Design review of a nanobody against a bacterial (2Fe-2S)-binding protein

The starting design was a 114-residue nanobody (VHH), modelled against a bacterial (2Fe-2S)-binding protein with CDR1 and CDR2 making most of the contact. All structures and binding effects described here were predicted by computer, not measured in a laboratory.

Target sequence: MPLLDVEGFGTIDADDGTRLVNAVRATGADIGHRCGGQAKCTTCRVTFSEGEPGPMTRAEYDKLAQTNALGDYRLACQIRVDRPMTVTPLMLAEEMGWDNPGPEPAADVEPEAQWHEREALASEE

Starting nanobody: QVQLVETGGGLVQPGGSLRLSCTASGFSIRKYRLTWYRQAPGKQRELVAVILPGGDEINYTDSVRGRFTISRDNTKNMVYLQMNSLKPEDTAVYYCNVNGSSSWGQGTQVTVSS

The predicted pose of the binder on its target:
């Protein structure tokens, strides 16, 4: 079981393939997921200090490109925990003044659980 | 070594202004969420303001909204809190924090008294 360390919230052993946004929630962190895990927002922003995967879903790549954020952060709703990871959530509901983090994300990645190399995603724009 | 040092506190009259500074060393603040907290004697530490990397999202607790302004200067590796229209209830030790870290500096005392 890969170890997930969420800076400020502690460490858990995540089942392999667990949706990162849900693994972060399991530590008690109120990470944002205002669109419900559909990559339509950026409130599930994380940065990695260990274990950042290279590939992205089309939805993650397109959202980060649209907001000019490629290379700045990742969307936890579009990532599975499949290796040891250390992450920092950037938007927490209490700090942002929200009543709640958003609708609960599904157990698996949506809208499409397929990952591609970033270079391939960039050339298909 | 990661370190945040708060400065700029002092004694000020009600209605006055102060500018707090937080100087970071040992890392660049560019990638980090930065917050100001405050703690009055006998009270719990409370959020004052938050600013995300790049400065694109900011929030304030209701009691300071419209009076306080958080900002960051990535080239100087500093975070600021401009406090205007200060009230006695703003009296506290003010702390800056990075990414929700459990490590706290000594803070800077702000006292608002006639």
């Amino acid at each position: 079981m890969p170890l997930l360390d969420v800076e400020g919230f502690g460490t858990i052993d995540a089942d392999d393939g667990t949706r990162l946004v849900n693994a972060v929630r399991a530590t008690g962190a109120d990470i944002g997921h205002r669109c419900g895990g559909q990559a339509k927002c950026t409130t599930c922003r994380v940065t990695f200090s260990e274990g950042e995967p290279g590939p992205m879903t089309r939805a993650e790549y397109d959202k980060l490109a649209q907001t000019n954020a490629l290379g700045d952060y990742r969307l936890a709703c579009q990532i599975r925990v499949d290796r040891p990871m250390t992450v920092t959530p950037l938007m927490l509901a209490e700090e942002m003044g929200w009543d709640n983090p958003g609708p609960e994300p599904a157990a698996d990645v949506e809208p499409e659980a397929q990952w591609h190399e970033r270079e391939a995603l960039a050339s298909e724009e | 070594q990661v370190q945040l040092v708060e400065t700029g506190g002092g004694l000020v009259q009600p209605g006055g202004s102060l500018r707090l500074s937080c100087t970071a060393s040992g890392f660049s603040i560019r990638k980090y969420r930065l917050t100001w907290y405050r703690q009055a004697p006998g009270k719990q530490r409370e959020l004052v303001a938050v600013i995300l990397p790049g400065g694109d999202e900011i929030n304030y607790t209701d009691s300071v909204r419209g009076r306080f302004t958080i900002s960051r200067d990535n080239t100087k590796n500093m975070v600021y809190l401009q406090m205007n229209s200060l009230k006695p209830e703003d009296t506290a030790v003010y702390y800056c924090n990075v990414n929700g870290s459990s490590s706290w500096g000594q803070g800077t005392q702000v006292t608002v008294s006639s």

Residues are numbered sequentially along each chain, not by an antibody scheme. The nanobody sat mainly on the target's Thr88 to Met96, a stretch running from a strand through a loop into a helix. In CDR1, Arg33 lay along this stretch and paired with target Glu95, which framework Leu47 also touched. In CDR2, Val50, Leu52, Pro53, Glu57 and Asn59 together covered target Leu90, Met91, Glu95 and Met96, while Asp56 formed a salt bridge with target Arg45. Asn99 in CDR3 rested on target Thr88. Each variant was made from, and compared with, the best design so far, called the template.

1. Pro53 in CDR2, which rested on target Leu90, was changed to Ile. The variant was a far poorer predicted binder. It could not be placed reliably on the target, so no contacts explained the loss, though the loop may have needed proline's compact, rigid ring.

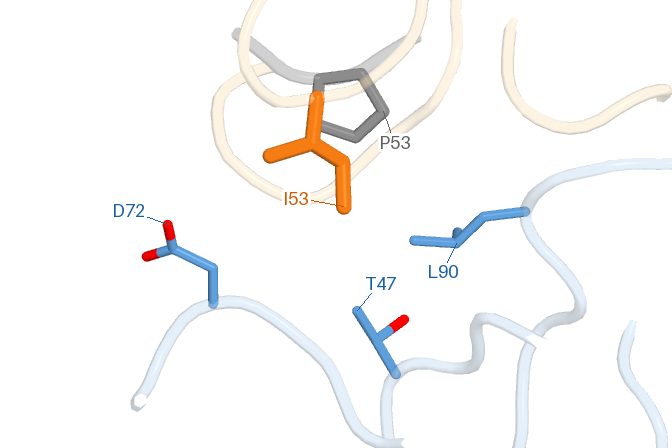
Pro53 to Ile near target Thr47, Asp72 and Leu90, with the old side chain gray, the new one orange and target residues blue. In every panel, a dashed line is a polar contact in that particular model; the text counts only contacts that most of the models share.

2. Glu57 to Trp replaced a CDR2 side chain lying against target Met91. This was computed to be strongly unfavorable. No dependable binding arrangement emerged, perhaps because a bulky indole could not fit where the flexible acid had lain.

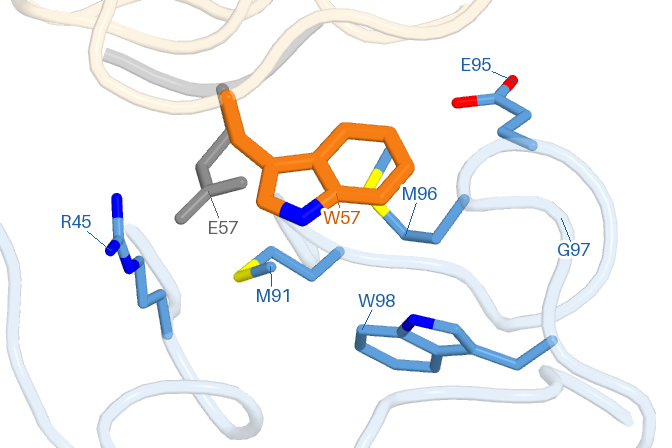
Glu57 to Trp, with target residues including Arg45, Met91 and Met96.

3. Arg33 to Leu altered the CDR1 residue that hydrogen-bonded to the backbone of target Pro89, lay against Leu90, Leu92 and Glu95, and formed a salt bridge with Glu95. The result was a much poorer predicted binder. Its position on the target was uncertain, probably because leucine's side chain offered neither charge nor hydrogen-bond donors.

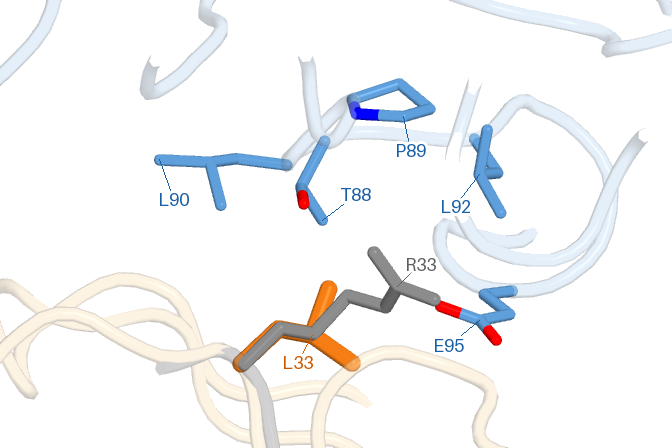
Arg33 to Leu, laid onto the earlier design's pose beside target Pro89, Leu90, Leu92 and Glu95.

4. Tyr32 in CDR1, which had no consistent contact with the target, was changed to Lys. The substitution was computed to be favorable, and this variant became the template. Lys32 made no lasting contact either, so the contacts did not explain the gain. An effect on loop shape, or a longer-range attraction to the acidic target, was possible.

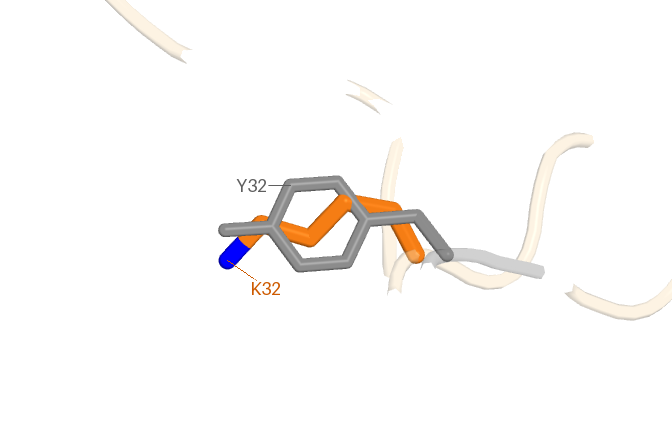
Tyr32 to Lys, with no target residue close enough to draw.

5. Pro53 to His exchanged the ring resting on target Leu90 for a polar aromatic side chain. It was computed to be highly unfavorable. His53 kept the Leu90 contact, reached target Tyr73 and hydrogen-bonded to Asp72, but these additions apparently could not make up for losing proline's shape.

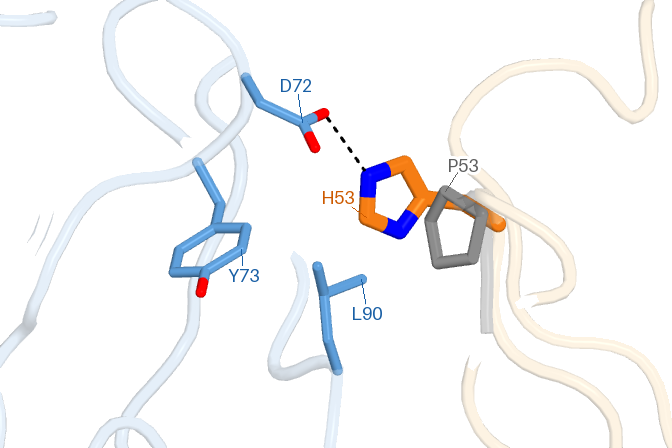
Pro53 to His beside target Asp72, Tyr73 and Leu90.

6. Gly54 to Phe added a side chain at a CDR2 position with no stable target contact. The variant was a better predicted binder and became the template, with Lys32 retained. Phe54 settled against target Thr47, Asp72, Tyr73 and Leu90, and binder Asn99 gained a hydrogen bond to target Thr88. The ring probably helped by covering a partly nonpolar patch next to the existing interface.

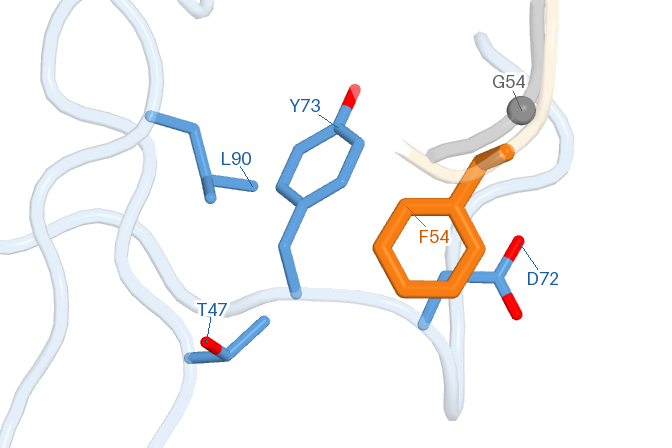
Gly54 to Phe with target Thr47, Asp72, Tyr73 and Leu90.

7. Binder Pro53, still against target Leu90, was changed to Leu. A far poorer predicted binder resulted. Leu53 also touched Leu90, but neighboring Phe54 lost contact with target Thr47, suggesting that the larger residue had disturbed the seating of the loop.

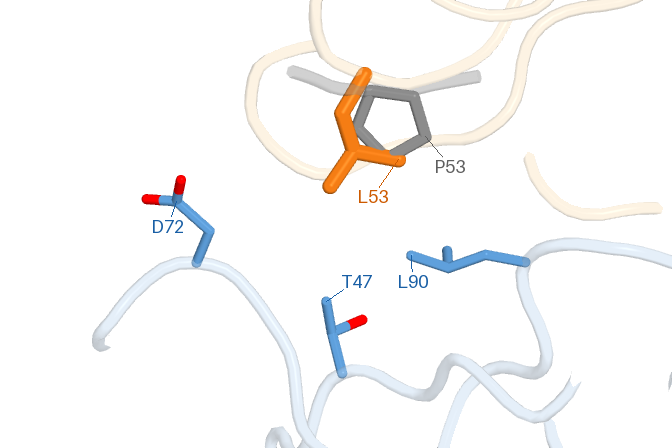
Pro53 to Leu near target Thr47, Asp72 and Leu90.

8. Lys31 to Ile changed a CDR1 residue that only grazed target Thr47 and Leu90. It was computed to be about neutral and was not kept. Ile31 brushed the same residues just as lightly, probably too peripheral to bury much nonpolar surface.

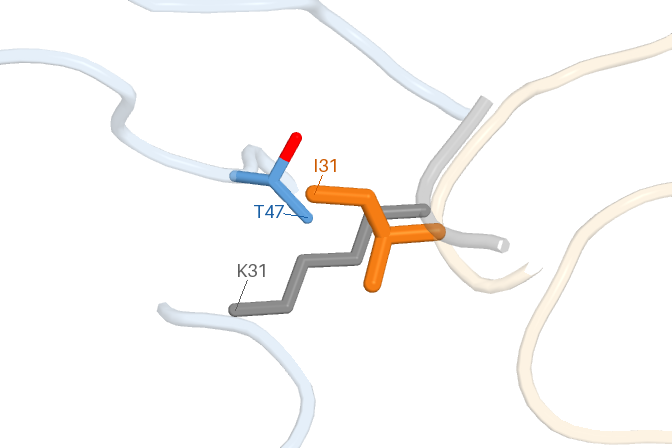
Lys31 to Ile beside target Thr47.

9. Arg33 to Leu was repeated on the template carrying Lys32 and Phe54, where the arginine still engaged target Pro89, Leu90, Leu92 and Glu95. Again the substitution was computed to be strongly unfavorable. The complex could not be modelled with confidence, which suggested that Phe54 could not compensate for the missing arginine.

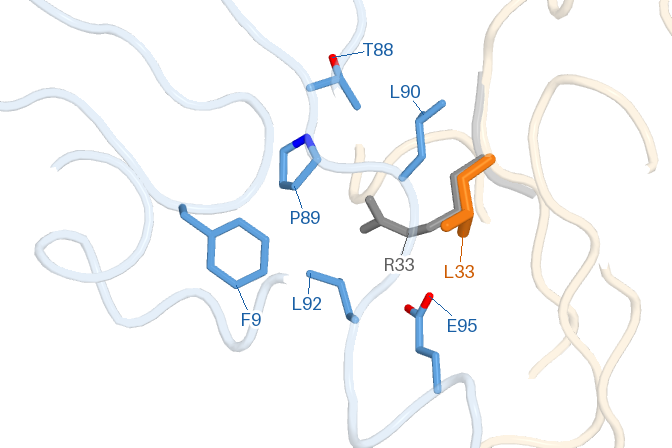
Arg33 to Leu, overlaid on the earlier design's pose near target Phe9, Pro89, Leu92 and Glu95.

10. Arg33 to Met put a long, uncharged side chain in place of the one linking target Glu95 and the Pro89 backbone. This variant was a much poorer predicted binder. It had no reliable placement, implying that length and flexibility were not enough without arginine's charged, hydrogen-bonding tip.

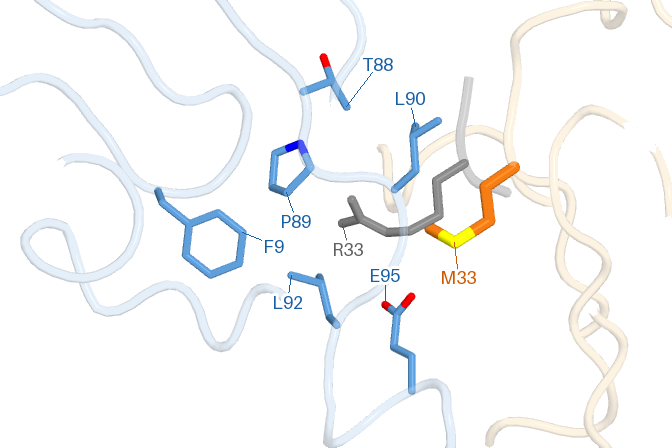
Arg33 to Met, with target residues including Pro89, Leu90, Leu92 and Glu95.

11. Phe54 to Tyr added a hydroxyl to the binder ring that lay on target Thr47, Asp72, Tyr73 and Leu90. The substitution was computed to be unfavorable. Tyr54 hydrogen-bonded to the Asp72 backbone and kept its other contacts except Thr47, while binder Leu52 lost a contact with target Leu90. Accommodating the hydroxyl may have drawn the ring out of its best packing position.

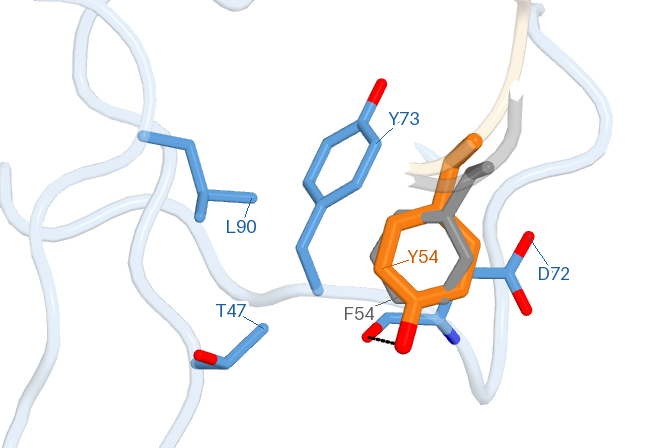
Phe54 to Tyr among target Thr47, Asp72, Tyr73 and Leu90.

12. Val50, a CDR2 residue touching target Glu95, was changed to Tyr. That gave a far poorer predicted binder. No trustworthy complex was obtained, and one plausible cause was crowding around Glu95, the partner of binder Arg33.

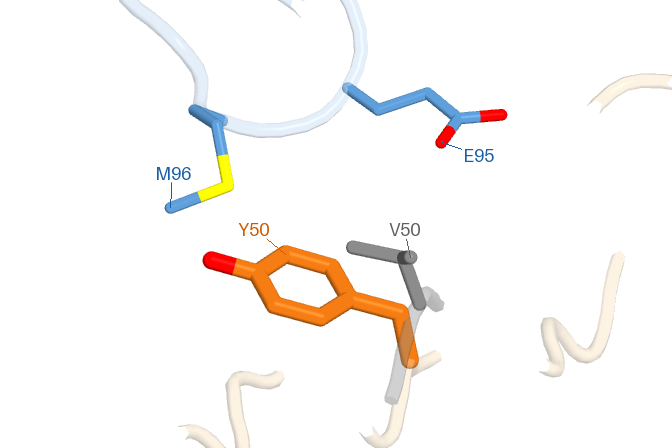
Val50 to Tyr beside target Glu95 and Met96.

13. Pro53 to Trp placed the largest side chain at this binder contact with target Leu90. It was computed to be very unfavorable. Trp53 touched target Asp72, Tyr73 and Leu90, and binder Asn59 gained packing against target Glu95. However, Phe54 came away from target Thr47, and Asn99 lost its hydrogen bonds to target Glu7 and Thr88, as though the bulk had shifted the whole nanobody.

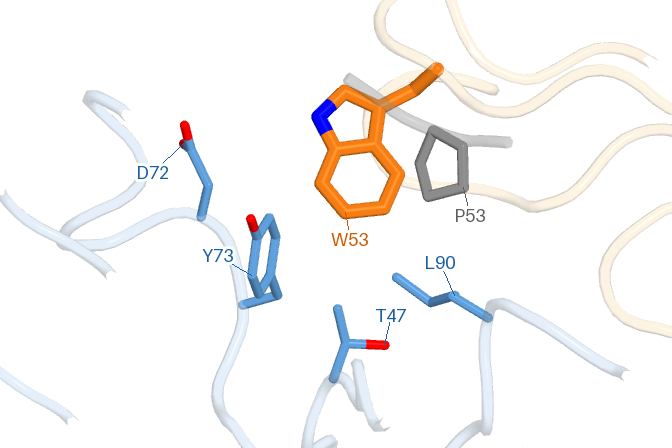
Pro53 to Trp with target Thr47, Asp72, Tyr73 and Leu90.

14. Pro53 to Phe put a smaller aromatic group at the same contact with target Leu90. The variant was a much poorer predicted binder. Phe53 met target Tyr73 and Leu90, but Phe54 lost target Thr47 and Asn99 lost its hydrogen bond to target Thr88. Every replacement tried was larger than proline and lacked its backbone constraint, so either property could have been responsible.

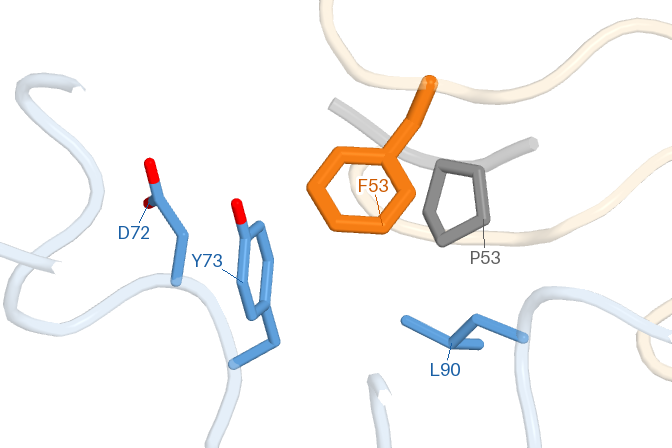
Pro53 to Phe near target Asp72, Tyr73 and Leu90.

15. Asp56 to Gly removed a CDR2 side chain that had initially paired with target Arg45 but had no persistent contact in the current template. The substitution was computed to be favorable and joined Lys32 and Phe54 in the template. Gly56 had no regular target partner, leaving the gain unexplained by contacts. Glycine may have eased the turn, or it may have helped to shed a negative charge near an acidic target.

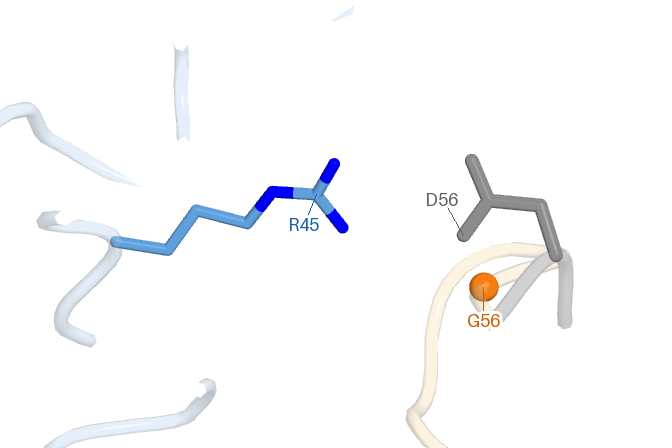
Asp56 to Gly beside target Arg45.

16. Gly100 in CDR3, in faint contact with target Gly8, was changed to Ser. Predicted binding was essentially unchanged, and the template kept glycine. Ser100 touched target Phe9, a contact that seemed too minor to matter.

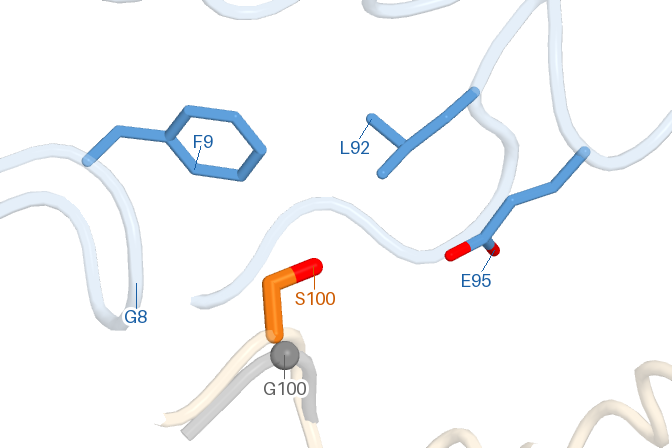
Gly100 to Ser with target Gly8, Phe9, Leu92 and Glu95.

17. Arg30 to Ser shortened a CDR1 residue that had no sustained contact with the target. The variant was about as good a predicted binder as the template and was not carried forward. Ser30 likewise found no steady partner, consistent with a position outside the interface.

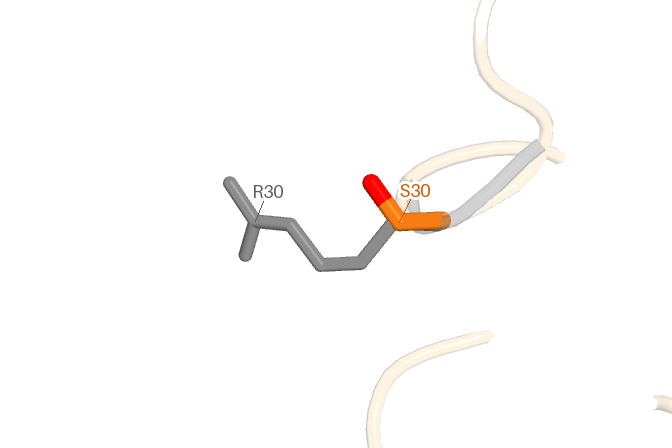
Arg30 to Ser, with no target residue near enough to show.

The best design was variant 15, which combined Tyr32 to Lys, Gly54 to Phe and Asp56 to Gly. It was a far better predicted binder than the starting design, and its interface was modelled with confidence.

Final nanobody: QVQLVETGGGLVQPGGSLRLSCTASGFSIRKKRLTWYRQAPGKQRELVAVILPFGGEINYTDSVRGRFTISRDNTKNMVYLQMNSLKPEDTAVYYCNVNGSSSWGQGTQVTVSS

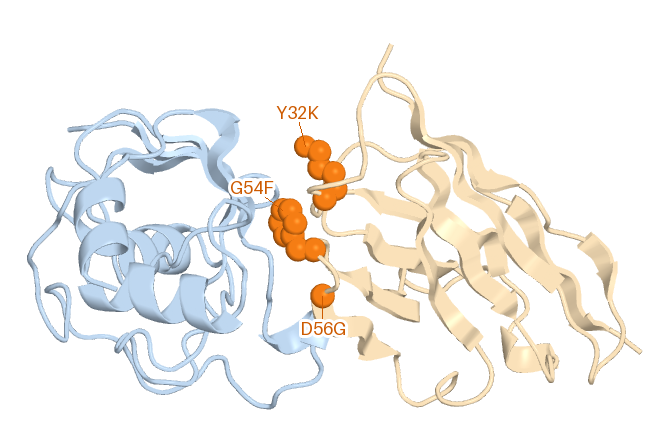
The whole final complex, with the target pale blue, the binder pale orange and the side chains that differ from the start as orange spheres.

For this target, the predictions favored a binder built around Arg33, Pro53 and Phe54. Position 33 called for a long, positive hydrogen-bond donor reaching both target Glu95 and the Pro89 backbone. Position 53 suited compact, rigid proline against target Leu90, and position 54 a nonpolar aromatic ring on target Thr47, Asp72, Tyr73 and Leu90. Small Val50 was preferred to tyrosine beside target Glu95, and Glu57, which ended in a salt bridge with target Arg45, was preferred to tryptophan. Binder Leu47, Leu52, Asn59 and Asn99 supplied further packing or hydrogen bonds but were never varied. Lys32 and Gly56 were favored without steady target contacts, while the substitutions tried at 30, 31 and 100 made little difference.

The predictions disfavored nonpolar replacements for Arg33, larger residues at 53, bulky aromatics at 50 or 57, and a hydroxyl on the ring at 54. They also cautioned against judging a substitution by its new contacts alone, since His53 and Tyr54 each gained a hydrogen bond yet gave poorer predicted binders.